Shaping a nanobody to fit a SnoaL-like domain

An aspartate on one strand of the target, a SnoaL-like domain protein from Desulfovibrionaceae, sits amid hydrogen-bonding side chains from the starting nanobody. The structures and binding outcomes described here all come from computation, and none has been measured.

Target sequence: MMNLPPTVKAYFDAANNQDAEALLACFAPGAEVEDENNLYAGRAAIRAWKEESFAKYRPVQEPRSAERNGAVVSVVTTVSGNFPGSPVDLLHEFTLEGDAVTRLNITLA

Starting nanobody sequence: QVQLVESGGGLVQAGGSLRLSCAASGFTSSDYYTHWYRQAPGKEREWVAAISSSGGSTHYADSVKGRFTISRDNAKNTVYLQMNSLKPEDTAVYYCNVLEKLGQYRFSEYWGQGTQVTVSA

This is the structural model for those sequences.
Amino acid sequence: MMNLPPTVKAYFDAANNQDAEALLACFAPGAEVEDENNLYAGRAAIRAWKEESFAKYRPVQEPRSAERNGAVVSVVTTVSGNFPGSPVDLLHEFTLEGDAVTRLNITLA
Amino acid sequence: QVQLVESGGGLVQAGGSLRLSCAASGFTSSDYYTHWYRQAPGKEREWVAAISSSGGSTHYADSVKGRFTISRDNAKNTVYLQMNSLKPEDTAVYYCNVLEKLGQYRFSEYWGQGTQVTVSA
Repeated sequence: MMNLPPTVKAYFDAANNQDAEALLACFAPGAEVEDENNLYAGRAAIRAWKEESFAKYRPVQEPRSAERNGAVVSVVTTVSGNFPGSPVDLLHEFTLEGDAVTRLNITLA
Repeated sequence: QVQLVESGGGLVQAGGSLRLSCAASGFTSSDYYTHWYRQAPGKEREWVAAISSSGGSTHYADSVKGRFTISRDNAKNTVYLQMNSLKPEDTAVYYCNVLEKLGQYRFSEYWGQGTQVTVSA
């Protein structure tokens, strides 16, 4: 059984429901997402990043394992969707401050 | 130039074992995700197994769970598929598929030429 911090669980729930508003609620106002050296800074950029993802790829994200080291929660996630090479495992590294994600880094697991 | 070479296929009796290899060359690192697929004559290509770049996460189709084991040796840039308790239904051309991540759900995708596995009754 995987025990995710509530905000991290809310992120995946929102992503799997294609709910951009709920997903953005997980992030601090000045949060940043890095996806293979592409940086999305602030809620407007993060919204555009995720709304494009929902429309184009319709991903389903299944957390498989998680480790916490200080403020960083690292989640290996199996992602399937409308893209060549689906399914694939990705590493989601969430940096939390309180109940908010301040940074998310996504790389190949 | 990236190349994938499958090997280890052959003819084997039901209940036997084979180990397939997918040797990758031309990559600058071991940071790639690997699937095995198979395709029997007249059938659609079927996913078989997957392994993460670190080797820490593995996945199997229900039809092969408990019989097949995927592993990797990153020093050799090679992924293996150990196939035990083989059945005639496992007869197929087996392909390795390798992904390098470029961005959000964008990957460079590479395929091997395939290796034949034939399991006789």

Residues are numbered sequentially along each chain, not by an antibody scheme. The aspartate is target D89, and its partners are binder Y33 in CDR1 and S57 and H59 in CDR2. CDR2 also meets the target's terminal A109, while CDR3 reaches target D35 and an aromatic region around W49, Y57 and F83. Every substitution is in the binder. Each mutant is built from and compared with the working design, the best so far.

The first mutant carries Y33->E and S57->T, and its predicted binding is much weaker. Binder Y33 had rested against target V88 and D89, and both replaced residues had hydrogen-bonded to D89. The mutant has no reliable modelled pose. Glutamate removes the ring and brings negative charge toward an aspartate, a likely source of repulsion, though the threonine may also contribute.

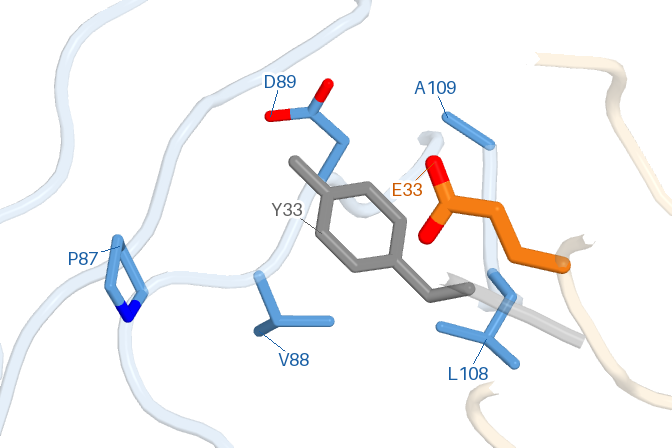
Y33->E beside target V88, D89 and L108, with the old side chain in gray, the new one in orange and target residues in blue. In every panel, a dashed line is a polar contact in that particular model; the text follows the consensus of the predictions, so the two can differ.

Y33->D, L102->Y and Y105->F together also make predicted binding much weaker, and the complex cannot be placed with confidence. In CDR3, L102 had only grazed target E36 and N38, whereas Y105 had lain against target Y57, P59, V79, F83 and L90. An acid near target D89 is again a suspect, but the three effects cannot be separated.

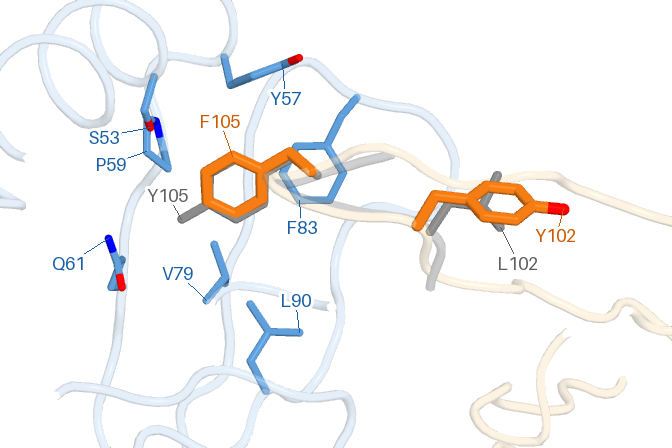
Y105->F and L102->Y, shown with target residues including Y57, P59, V79 and F83.

With D31->S and L99->V, predicted binding is stronger. Position 31 in CDR1 still just brushes target L108, and the shorter valine in CDR3 keeps leucine's contacts with target G85 and V88. Elsewhere, binder E109 gains contact with target G85, and binder Y105 trades target L90 for S53. A smaller hydrophobic side chain may let the loop settle differently, although the contacts do not clearly explain the gain. Both substitutions enter the working design.

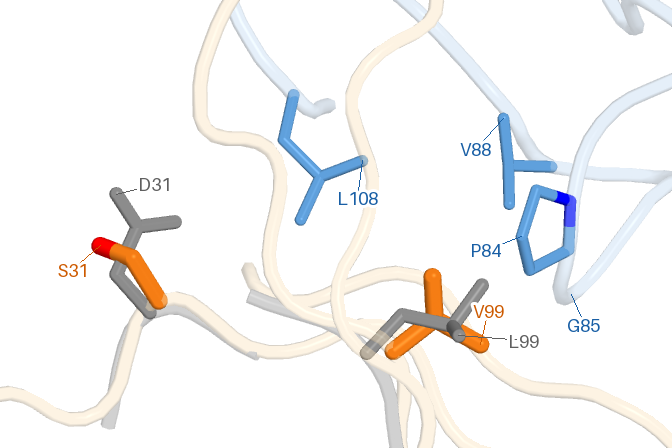
L99->V and D31->S near target P84, G85, V88 and L108.

Combining Y33->F with K101->G gives much weaker predicted binding and no dependable pose. Phenylalanine keeps the ring but lacks the hydroxyl that bonded to target D89. Glycine removes the CDR3 lysine's salt bridge to target D35, along with its packing against E36, L90 and L108. Either loss could be costly on this acidic surface.

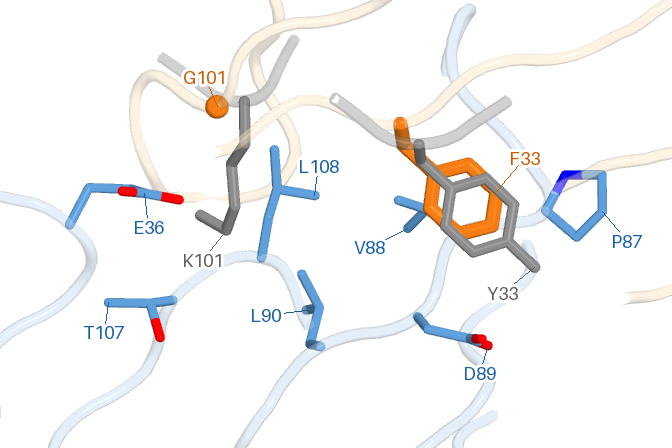
Y33->F and K101->G with target E36, V88, D89, L90 and L108.

Predicted binding is much weaker for S52->N with G103->S, and the binder's position becomes uncertain. Binder S52 had sat against target A109, while G103 in CDR3 had lightly touched target D35, E36 and N38. These slender contacts explain little. Larger side chains may crowd the site, or the loop may need glycine's backbone freedom.

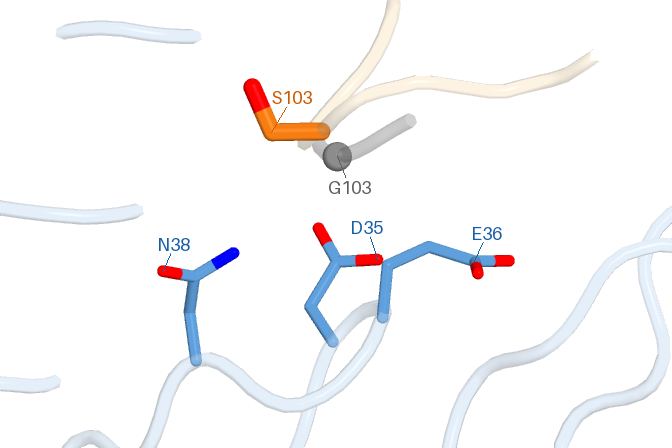
G103->S next to target D35, E36 and N38.

The pair S54->G and Y105->G leaves predicted binding much weaker, without a trustworthy pose. Binder S54 in CDR2 had made a backbone hydrogen bond to target A109, which glycine could in principle keep. Binder Y105 had covered target S53, Y57, P59, V79 and F83 and bonded to Q61. Losing that whole side chain seems the likelier cause, and two new glycines may also loosen the loops.

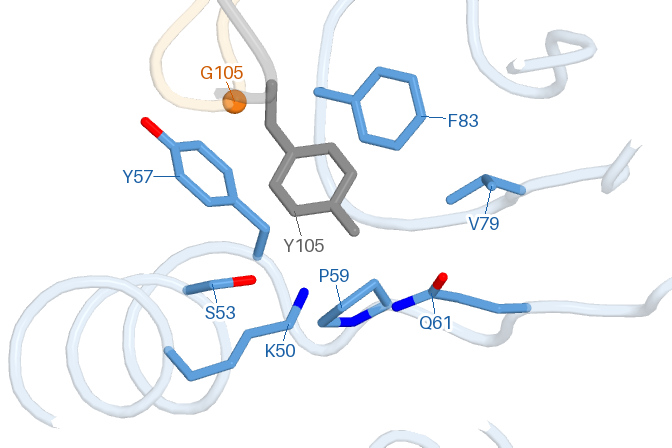
Y105->G, with the mutant laid onto the earlier design's pose, among target S53, Y57, P59, Q61, V79 and F83.

A mutant with S31->Y, S54->P and F107->M is predicted to bind much more weakly, and no convincing arrangement emerges. Binder S31 had scarcely met target L108. Proline lacks a backbone NH and restricts the chain, so it could disturb the bond from position 54 to target A109. Methionine replaces a CDR3 ring that had leaned on target F83 and V88.

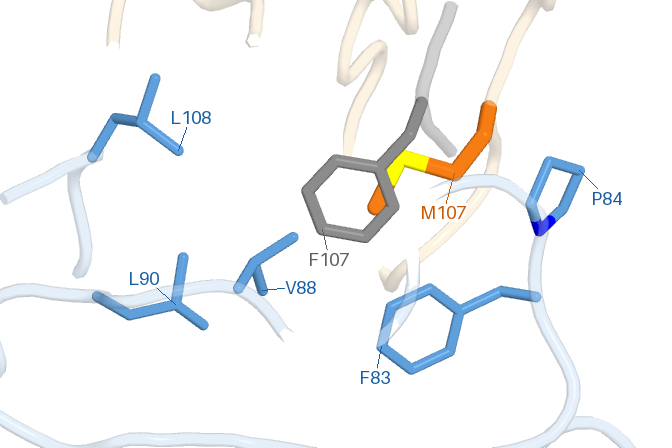
F107->M near target F83, P84, V88 and L90.

For Y33->F, Y105->F and E109->N, predicted binding is again much weaker and the pose is unresolved. The tyrosines lose the hydroxyls that bonded to target D89 and Q61, respectively, and binder E109 in CDR3 had touched target P84 and G85. Y33->F has now appeared in two weaker mutants, which suggests that its hydroxyl matters without isolating it.

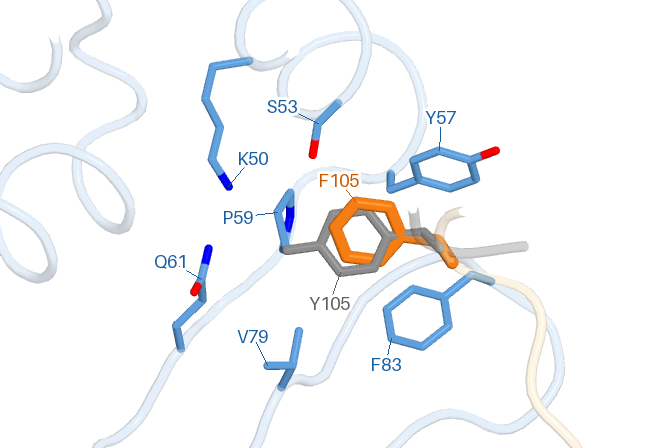
Y105->F among target S53, Y57, P59, Q61, V79 and F83.

Introducing S54->Y, Y105->N and F107->I makes predicted binding much weaker, with no well-defined complex. Both CDR3 rings that had met target F83 give way to smaller side chains, one of them polar, which probably cover this hydrophobic region poorly. The bulky tyrosine might also upset the backbone pairing with target A109.

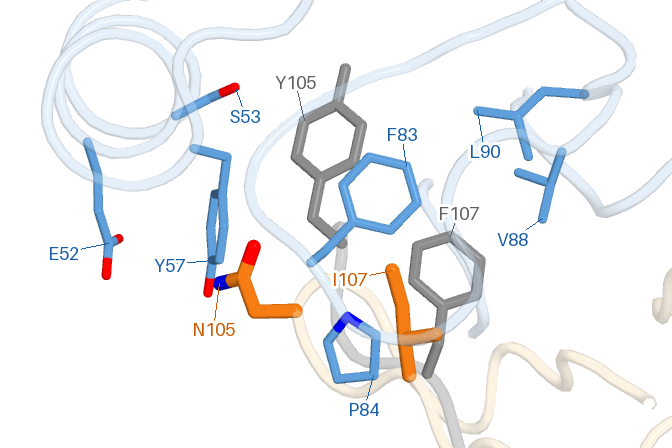
Y105->N and F107->I, with the mutant laid onto the earlier design's pose, near target Y57, F83 and V88.

S57->N, Q104->S and Y105->F together yield much stronger predicted binding. Binder Q104 in CDR3 had reached target W49 and bonded through its backbone to D35. The shorter serine nestles against target D35, bonding to its backbone and to N38 and Y40. Binder F105 leaves target P59, Q61, V79 and F83 to lie along the helical residues W49, E52, S53, K56 and Y57, with a backbone hydrogen bond to Y57. Binder F107 exchanges target V88 for Y57, while binder N57 gives up the bond to target D89 and only skims it and V76.

One plausible reading is that shortening residue 104 frees room beside target W49 for the neighbouring ring. No substitution can be credited alone, and all three join the working design.

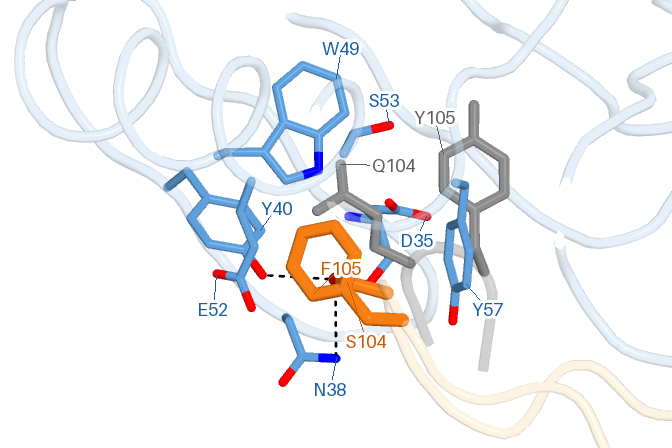
Y105->F and Q104->S with target D35, N38, Y40, W49, E52, S53 and Y57.

The reversions N57->S, V99->L and F105->Y make predicted binding much weaker. Binder S57 regains its bond to target D89, and L99 touches target G85 and V88 as valine did. Binder Y105 returns to the site around target P59, Q61, V79 and F83. Binder S104 now bonds to the side chain of target D35 but loses its backbone, the packing against it and the bond to Y40. Serine at 104 thus appears insufficient by itself to hold the newer CDR3 arrangement.

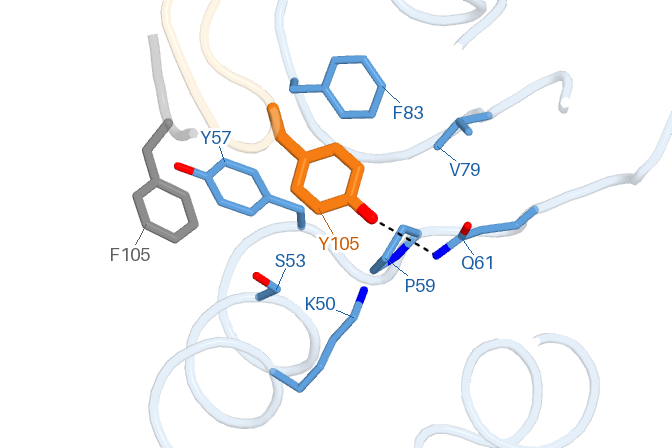
F105->Y, with the old binder laid onto the new pose, near target S53, Y57, P59, Q61, V79 and F83.

With Y32->T and G103->I, predicted binding falls to a much weaker level. Position 32 in CDR1 loses its faint contact with target L108, and isoleucine only brushes target D35, E36 and N38. Larger changes occur elsewhere: binder S52 loses its packing on target A109, binder S53 its backbone pairing with that residue, and V99 its contact with target V88. New contacts from binder H35 to target G85 and from F105 to P59 and F83 do not compensate. The substituted residues may matter mainly for loop shape.

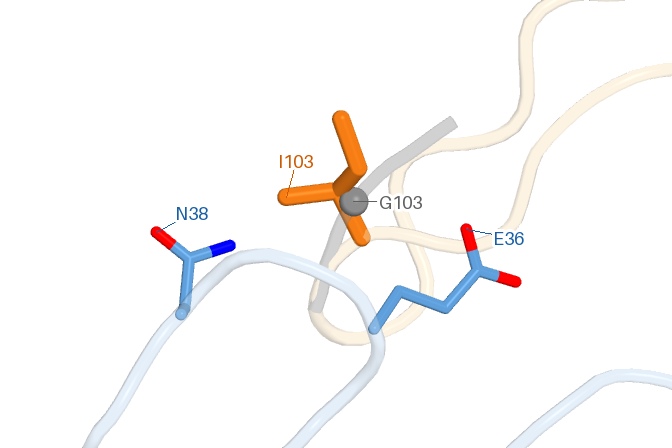
G103->I beside target E36 and N38.

Y33->L paired with S104->N is predicted to bind much more weakly and yields no credible pose. Leucine might still touch target V88 and L108, but cannot replace tyrosine's hydrogen bond to D89. Asparagine is polar, yet may be too large for serine's place among target D35, N38 and Y40.

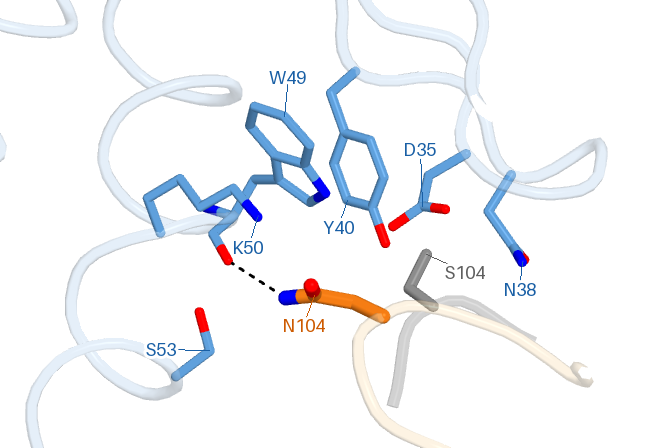
S104->N with target D35, N38, Y40 and W49.

After F105->Y and R106->D, predicted binding is essentially unchanged, so the working design stays as it is. This time the tyrosine remains against target E52, S53, K56 and Y57, keeps the backbone bond to Y57 and bonds to the backbone of W49. Position 106 in CDR3 loses its own backbone bond to target Y57 and barely reaches it. Tyrosine can therefore fit here, suggesting that where the ring sits matters more than its hydroxyl, although the two substitutions could offset each other.

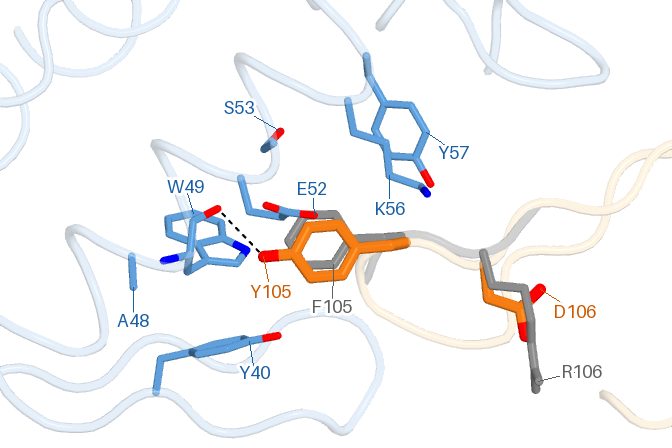
F105->Y and R106->D beside target W49, E52, S53, K56 and Y57.

Predicted binding becomes much weaker with N57->D and V99->S, and the model finds no secure pose. Binder N57 had lain at the edge of target V76 and D89, where an aspartate risks charge repulsion. Serine removes valine's hydrophobic cover for target G85 and V88. Either could account for the result.

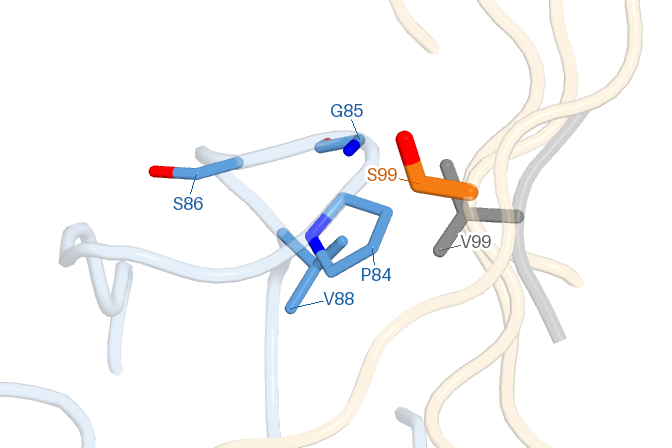
V99->S, with the mutant laid onto the earlier design's pose, near target P84, G85, S86 and V88.

The combination V99->N, K101->R and F105->W gives much weaker predicted binding and a shifted pose. Asparagine keeps target G85 but loses V88. Arginine forms salt bridges with target D35 and E36 but loses L108. Tryptophan leaves target W49, E52 and K56 for the region around P59, V79 and F83. Binder S52 and S53 lose their packing and backbone pairing with target A109, and the contact with target P87 passes from binder H35 to framework W47. The added salt bridge apparently cannot make up for the altered fit.

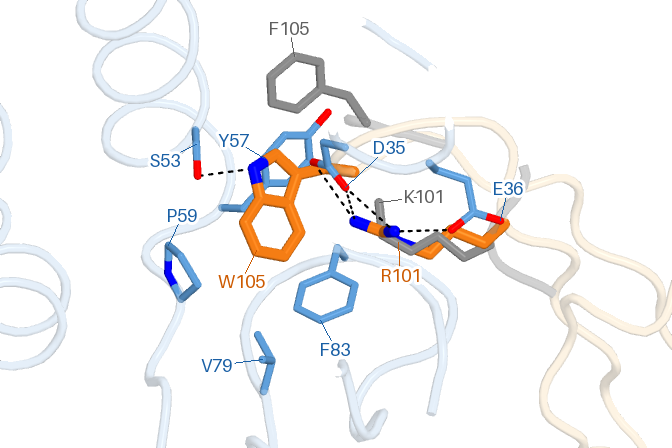
F105->W and K101->R with target D35, E36, Y57, P59, V79 and F83.

The best design overall is the working design carrying D31->S, S57->N, L99->V, Q104->S and Y105->F. Its modelled interface is confident, and its predicted binding is much stronger than that of the starting nanobody.

Final nanobody sequence: QVQLVESGGGLVQAGGSLRLSCAASGFTSSSYYTHWYRQAPGKEREWVAAISSSGGNTHYADSVKGRFTISRDNAKNTVYLQMNSLKPEDTAVYYCNVVEKLGSFRFSEYWGQGTQVTVSA

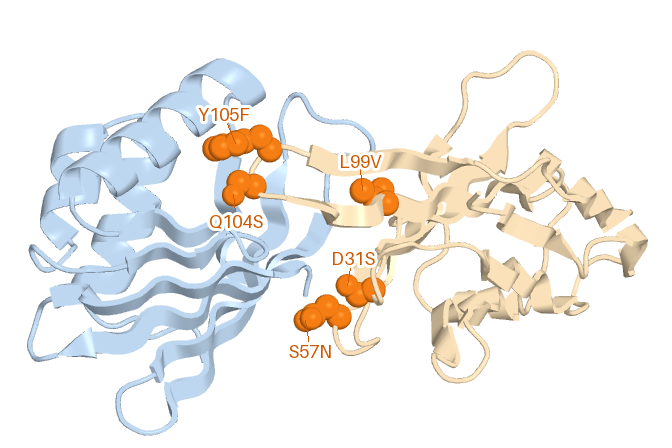
The whole final complex, with the target in pale blue, the binder in pale orange and the side chains that differ from the start as orange spheres.

Because every mutant combines substitutions, preferences at single positions remain inferences. The predictions favor a binder that meets target D89 with hydrogen-bonding rings, Y33 and H59, and target D35 with the positive charge of K101. They favor keeping binder H35 against the backbone of target G85 and P87, and the backbone of binder S53 and S54 paired with target A109. In CDR3 they favor a compact hydrophobic residue at 99 for target V88, glycine at 103, and a small hydroxyl side chain at 104 for target D35, N38 and Y40. Position 105 suits phenylalanine, or tyrosine in some settings, lying along the helical surface from target W49 to Y57, with binder F107 against target Y57 and F83.

The predictions argue against acids near target D89, replacing binder Y33, polar residues at 99 and added bulk at 103 or 104. They also disfavor removing the rings at 105 and 107, and combinations that draw the ring at 105 back toward target P59 and V79.